User: The target is a bacterial DNA-binding protein: MPKTKNLGIDLTPPAEVALAAEKGLALRRKYKRGGTNVGVARARDLKGRKSLSTQTIKRMVYFFQRHEIDKQAENFGNEDDPSAGYVAWLLWGGDPGRAWAEKLAAEIKASEGKPKDG

The starting nanobody is: QVQLQESGGGLVQPGGSLRLSCAASGFTLSNSIMSWVRQAPGEGREWVSDIVPKYGFTFYADSVKGRFTIARDNVKNTLYLLMDSLKSDDTAVYYCARGAPGGSEVEYDYDHWGQGTQVTVSS

Modelled complex:
């Protein structure tokens, strides 16, 4: 069965999101910090550009909203000595993933808020 | 001063329904991650449901999915938990909680809690 796309929304991660997730995996491997098994699984799906569920997009929005404060850490964005928060941020798609998830969130909310014509 | 006050708990038979309310003051409810968390006797606290700011996406523990609905009324600044098809396993004190920023990918911190409201499901 194909993935559920009954909302007419393309849920396949763009290339820039996949690249951010790949960077997160590489940094986690090198520095042994950041993320959990949940974040690693997320990054593998993003890196593989697998079509996601709307629930997964909602979870990405939730992650980025919860973790915005991590950007205040000294080594956030530092690829040569990354903070744990930066590695986790990248595992979930990084700034490209945030922008992508927010765009889709608006579309998903609009679609779910309207009754369907029968 | 941030305050959260739950109400609407009580005694109900299996299969019954309840609506819990959580009146919030001192902050705008829709700007925060809001959660319902419950604690059965002798157990740790168990996450039940979240509603997120902005888009209002909702999330549920597997044990309550399809039976419980989290909602908020932004005009009344009130969070709700609509509970249907109640089971004896749902017996617990139910807390309304405000999410703190940060934490792990899977464990959530809360910076404010209500006092709780008792839900008892018994024949």
């Amino acid at each position: 069965m194909p993935k559920t796309k009954n909302l007419g929304i393309d849920l396949t991660p763009p290339a820039e999101v996949a690249l951010a997730a790949e960077k997160g995996l590489a940094l986690r491997r090198k520095y042994k910090r950041g993320g959990t098994n949940v974040g690693v699984a997320r990054a593998r799906d993003l890196k593989g550009r697998k079509s996601l569920s709307t629930q997964t997009i909602k979870r990405m929005v939730y992650f980025f909203q919860r973790h915005e404060i991590d950007k205040q850490a000294e080594n956030f964005g530092n690829e040569d000595d990354p903070s744990a928060g930066y590695v986790a941020w990248l595992l979930w798609g990084g700034d490209p993933g945030r922008a992508w998830a927010e765009k889709l969130a608006a579309e998903i909310k609009a679609s779910e808020g309207k009754p369907k014509d029968g | 001063q941030v305050q959260l006050q739950e109400s609407g708990g009580g005694l109900v038979q299996p299969g019954g329904s309840l609506r819990l309310s959580c009146a919030a003051s001192g902050f705008t409810l829709s700007n925060s991650i809001m959660s319902w968390v419950r604690q059965a006797p002798g157990e740790g606290r168990e996450w039940v449901s979240d509603i997120v700011p902005k888009y209002g996406f909702t999330f549920y523990a597997d044990s309550v999915k399809g039976r419980f609905t989290i909602a908020r009324d932004n005009v009344k600044n009130t969070l709700y938990l609509l509970m249907d098809s109640l089971k004896s396993d749902d017996t617990a004190v139910y807390y309304c909680a405000r999410g703190a920023p940060g934490g792990s990918e899977v464990e959530y911190d809360y910076d404010h809690w209500g006092q709780g409201t008792q839900v008892t499901v018994s024949s």

Advisor: Every structure and effect described here comes from a model's prediction of the interface, not from measurement.

User: Numbering each chain sequentially, what do the binder swaps Y55M and F59K do?

Advisor: They are predicted to diminish binding sharply. In the parent's CDR2, Y55 hydrogen-bonds to target E102, while F59 rests against target K58, R59 and Y62. The variant cannot be placed reliably, perhaps because both aromatic rings are gone.

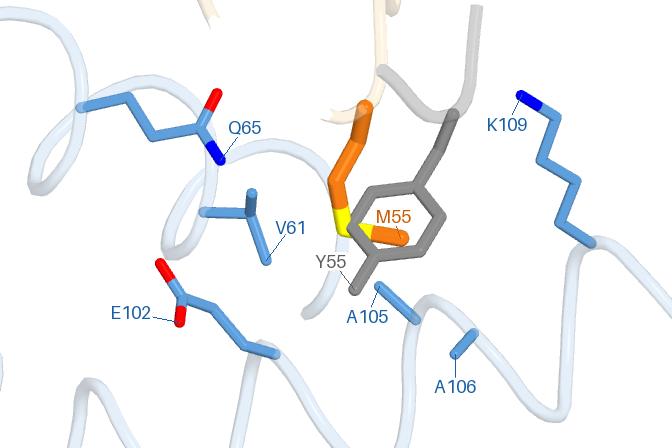
Y55M near target E102, A105 and A106, with the old side chain gray, the new one orange and target residues blue. Only one of the repeated predictions is pictured each time, with dashes for its possible hydrogen bonds; the description keeps to bonds found in a majority of the models.

User: What about I33W with F59L?

Advisor: Predicted affinity is much lower. The parent's I33, in CDR1, touches target Y62 and R66. Tryptophan may crowd them and leucine may cover less than F59, but no dependable structure emerges to check either idea.

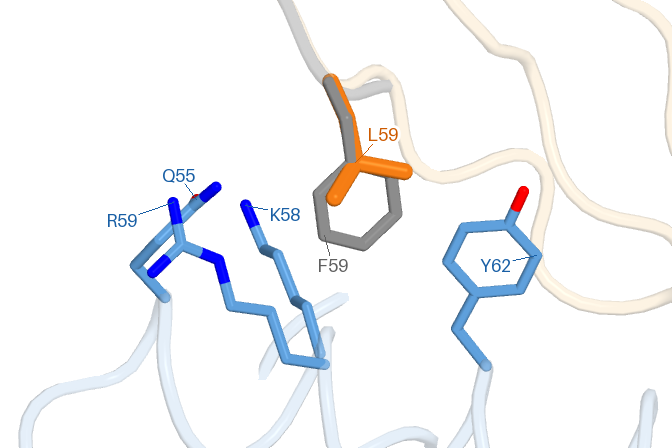
F59L, overlaid on the parent's pose, beside target K58, R59 and Y62.

User: And F59Y alone?

Advisor: The modelled interface deteriorates, and the binder's placement becomes uncertain. Tyrosine adds only a hydroxyl, so the patch around target K58, R59 and Y62 may lack room or a partner for that polar group.

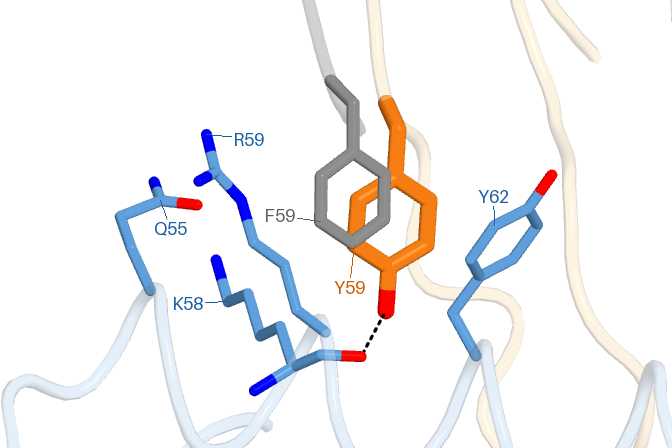
F59Y beside target Q55, K58, R59 and Y62.

User: How does Y55K with F57D fare?

Advisor: Predicted affinity is lower, with no clear pose. The parent's Y55 lies against target A105 and A106, and F57 against target K58, V61 and A105. Charged replacements probably suit this largely nonpolar helical surface poorly.

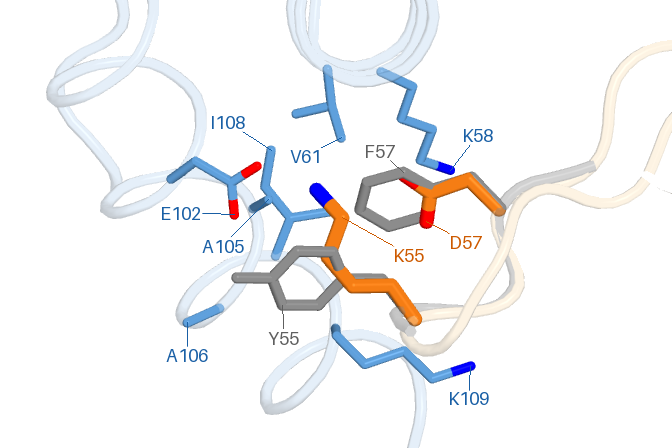
Y55K and F57D, overlaid on the parent's pose, near target K58, V61, E102 and A105.

User: What happens with I33L and Y55R?

Advisor: The pair is predicted to diminish binding. Leucine changes the shape presented to target Y62 and R66. Arginine could in principle pair with target E102, but lacks tyrosine's ring. The new contacts are unresolved, and neither swap can be singled out.

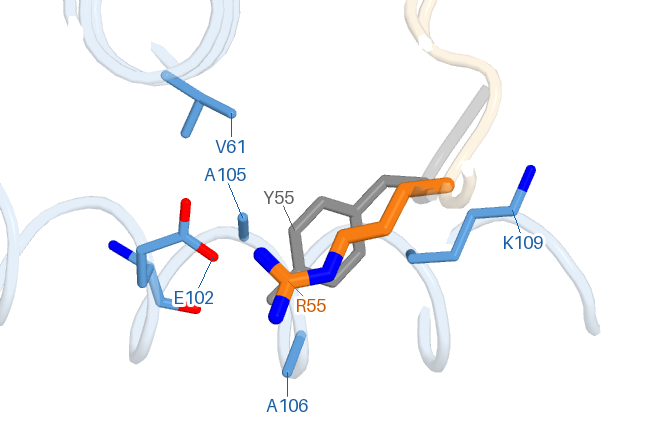
Y55R, overlaid on the parent's pose, near target E102, A105 and K109.

User: In CDR3, what about G102S with Y108D?

Advisor: The modelled interface deteriorates. The parent's G102 hydrogen-bonds through its backbone to target R66, and Y108 leans on target Y62 and R66. Either set of contacts could suffer, as the variant has no trustworthy pose.

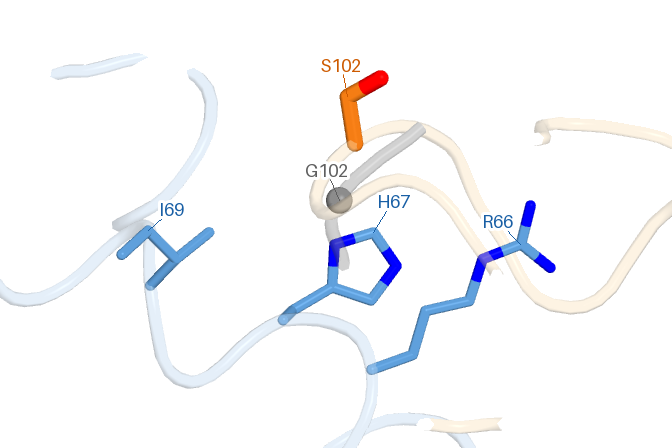
G102S beside target R66, H67 and I69.

User: And Y108D by itself?

Advisor: Predicted affinity is about the same, so the parent stays. D108 only grazes target R66, and binder S104 loses its backbone hydrogen bond to that residue. The ring seems dispensable, which implicates G102S, alone or in combination, in the previous loss.

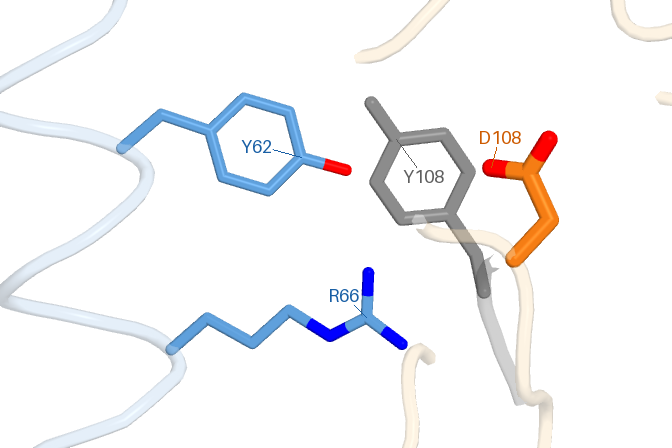
Y108D beside target Y62 and R66.

User: What do I33L and G56P do?

Advisor: They are predicted to diminish binding, leaving the pose unsettled. The parent's I33 contacts target Y62 and R66, while G56 hardly reaches target K109. Proline might distort CDR2, although I33L could also be responsible.

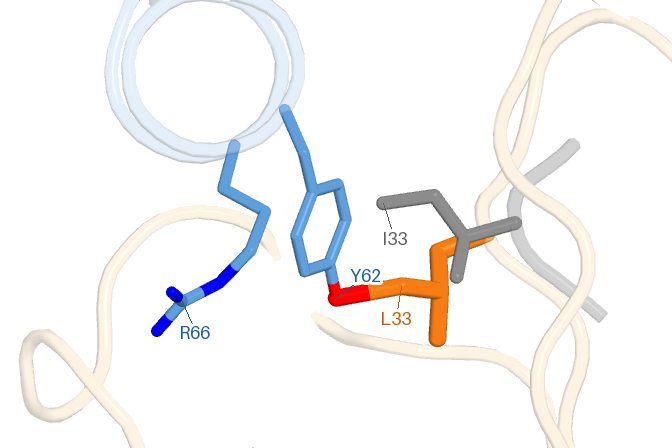
I33L beside target Y62 and R66.

User: How about Y108F?

Advisor: The modelled interface is essentially unchanged, and the swap is not kept. Phenylalanine meets target Y62 and R66 as tyrosine does, suggesting that the hydroxyl adds little.

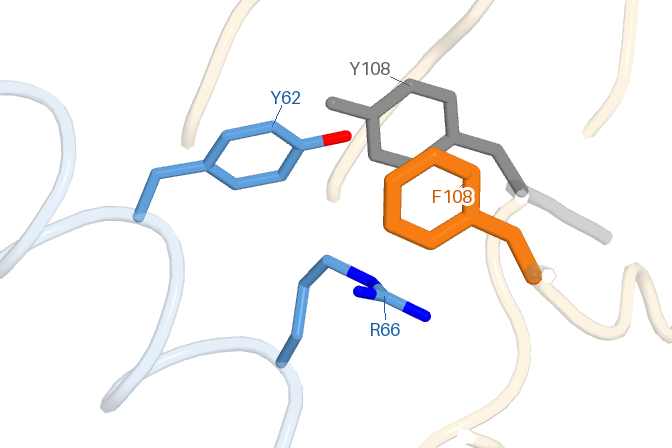
Y108F beside target Y62 and R66.

User: What does V52G do in CDR2?

Advisor: It is predicted to boost binding, and this variant becomes the parent. Valine's packing against target Y62 gives way to hydrogen bonds from the backbones of binder G52 and F57. Removing the side chain may let that tyrosine reach the loop backbone, outweighing lost contacts of binder F57 with target V61 and binder Y108 with target Y62.

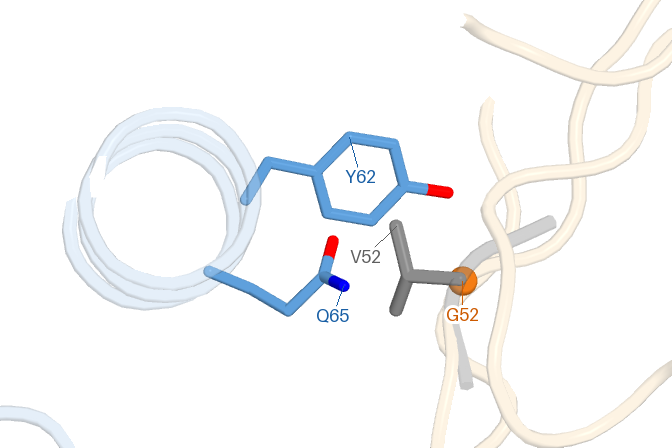
V52G beside target Y62 and Q65.

User: And D50W together with E105D?

Advisor: The modelled interface improves, and both swaps carry forward. In CDR2, W50 gives up aspartate's hydrogen bond to target Y62 but offers it a broad ring. Binder P53 and F57 gain contacts with Y62, while binder G52 loses its hydrogen bond and I33 its packing.

In CDR3, the shorter D105 keeps the hydrogen bonds to target T36, G39 and W92, dropping a backbone bond to target R66. Either swap, or both, could account for the gain.

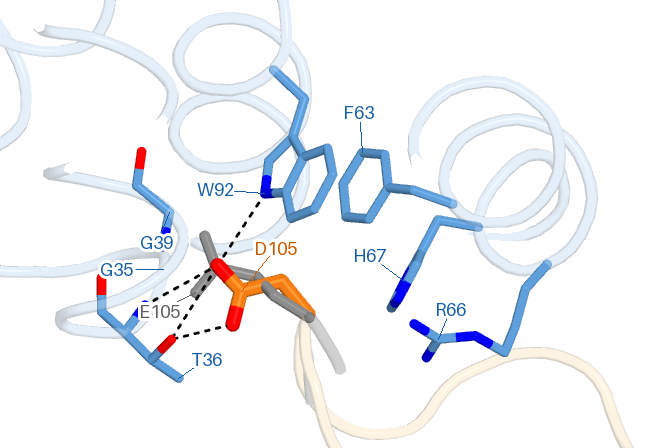
E105D among target T36, G39, F63 and W92.

User: What about G99V?

Advisor: Predicted affinity holds steady, and the parent keeps G99. This CDR3 glycine has no consistent target contact, whereas valine reaches target R66. Binder I33 also regains target Y62, so extra contacts need not mean a better design.

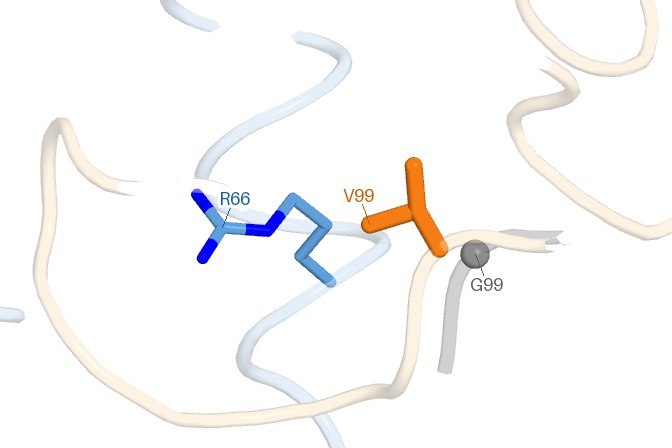
G99V beside target R66.

User: How does G52I fare?

Advisor: The modelled interface deteriorates severely. Isoleucine presses against target Y62, which glycine only brushes. Binder P53 loses its packing and backbone hydrogen bond there, and binder Y55 loses a hydrogen bond to target E102. Bulk probably pushes CDR2 out of position, despite restored contacts at binder I33.

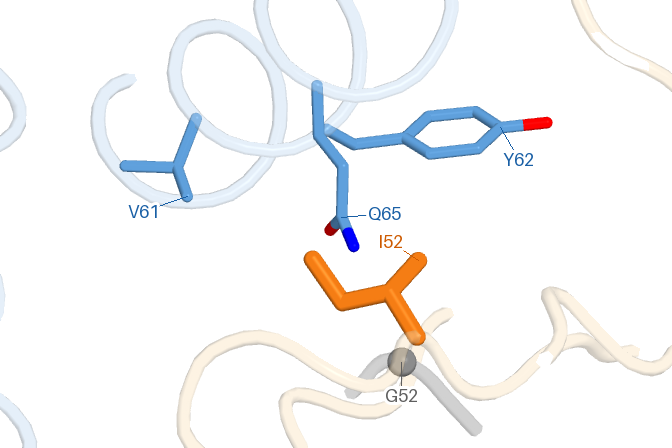
G52I beside target V61, Y62 and Q65.

User: And Y55P with F59N?

Advisor: Predicted affinity is far lower, and no reliable arrangement emerges. The variant removes rings that cover target V61 and A105 on one side and K58 and R59 on the other. Proline may also strain the loop.

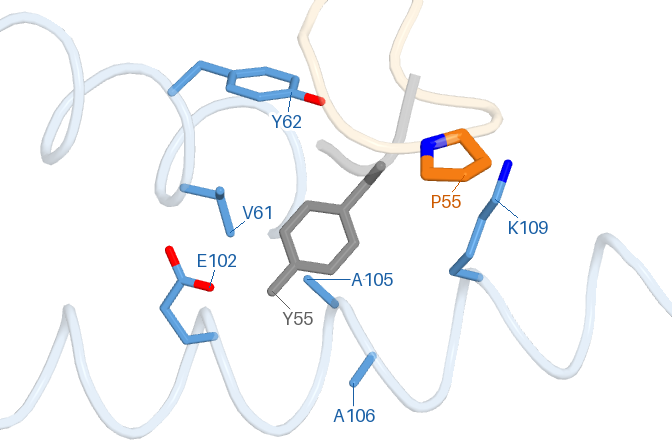
Y55P, overlaid on the parent's pose, near target V61, E102 and A105.

User: What does V106G do?

Advisor: Predicted affinity is higher, making this the new parent. In CDR3, valine sits against target V38, whereas glycine scarcely meets target T36 and V38. The contacts do not explain the gain; extra flexibility might help the neighbouring binder D105 settle.

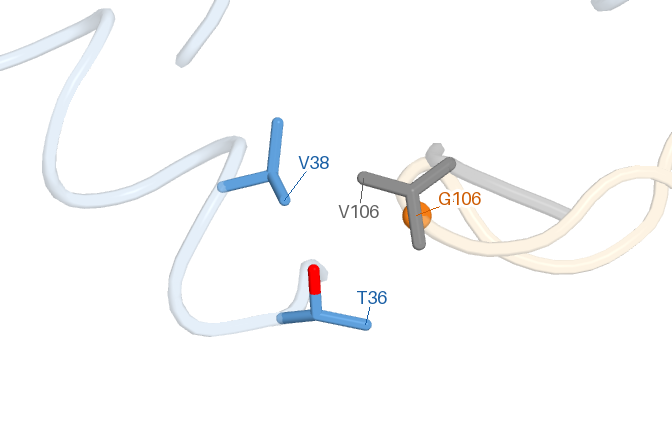
V106G beside target T36 and V38.

User: What does F59Y do in this parent?

Advisor: It is predicted to diminish binding greatly. F59 fits against target Q55, K58, R59 and Y62, while the tyrosine variant has no convincing pose. The hydroxyl appears unwelcome in both backgrounds.

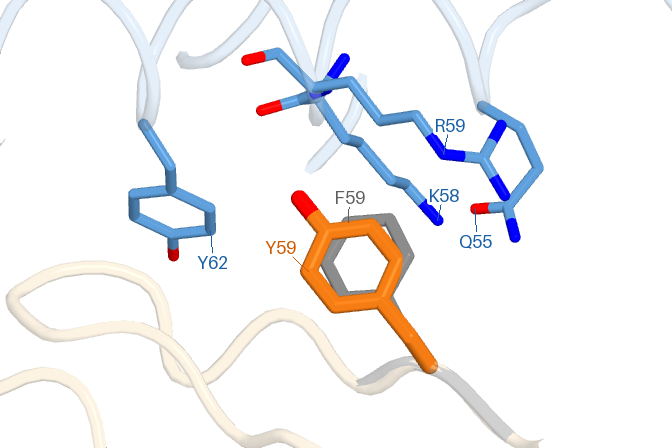
F59Y, overlaid on the parent's pose, beside target Q55, K58, R59 and Y62.

User: And Y55K alone?

Advisor: Predicted affinity is much lower, with the binder's position undetermined. Y55 covers target V61, A105 and A106 while hydrogen-bonding to target E102. Lysine offers that glutamate an opposite charge, but apparently cannot replace the combination of ring and hydroxyl.

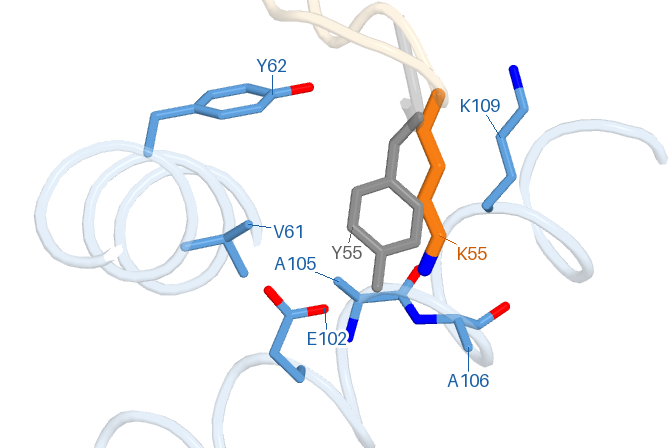
Y55K, overlaid on the parent's pose, near target V61, E102, A105 and A106.

User: Which design is best overall, and what does this target want?

Advisor: The design with D50W, V52G, E105D and V106G ranks highest, with a modelled interface far better than the start: QVQLQESGGGLVQPGGSLRLSCAASGFTLSNSIMSWVRQAPGEGREWVSWIGPKYGFTFYADSVKGRFTIARDNVKNTLYLLMDSLKSDDTAVYYCARGAPGGSDGEYDYDHWGQGTQVTVSS

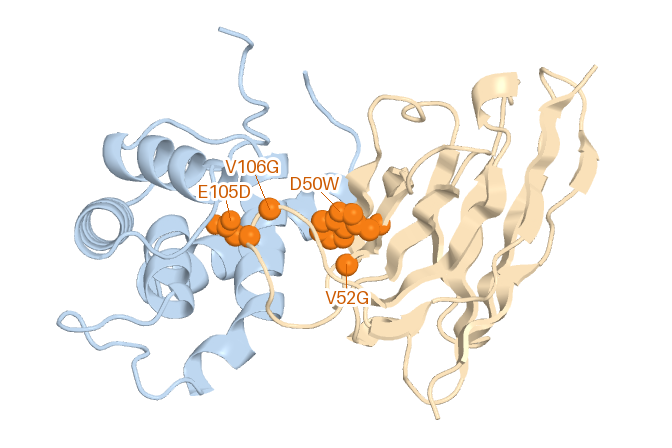
The final complex, with the target pale blue, the binder pale orange and side chains that differ from the start as orange spheres.

The predictions favor an aromatic CDR2 against the target's helices. Single swaps support tyrosine at binder position 55 and phenylalanine at 59, while the evidence for W50 and F57 comes from contacts and paired swaps. Glycine at binder position 52 seems to leave room for target Y62 to hydrogen-bond with the loop backbone.

In CDR3, they favor an acidic residue at 105 facing target T36, G39 and W92, glycine at 106, and probably glycine at 102 beside target R66. Binder positions 99 and 108 tolerate the swaps tried. The changes to avoid, by these predictions, are adding bulk at 52, removing the ring at 55, and replacing F59, even with tyrosine.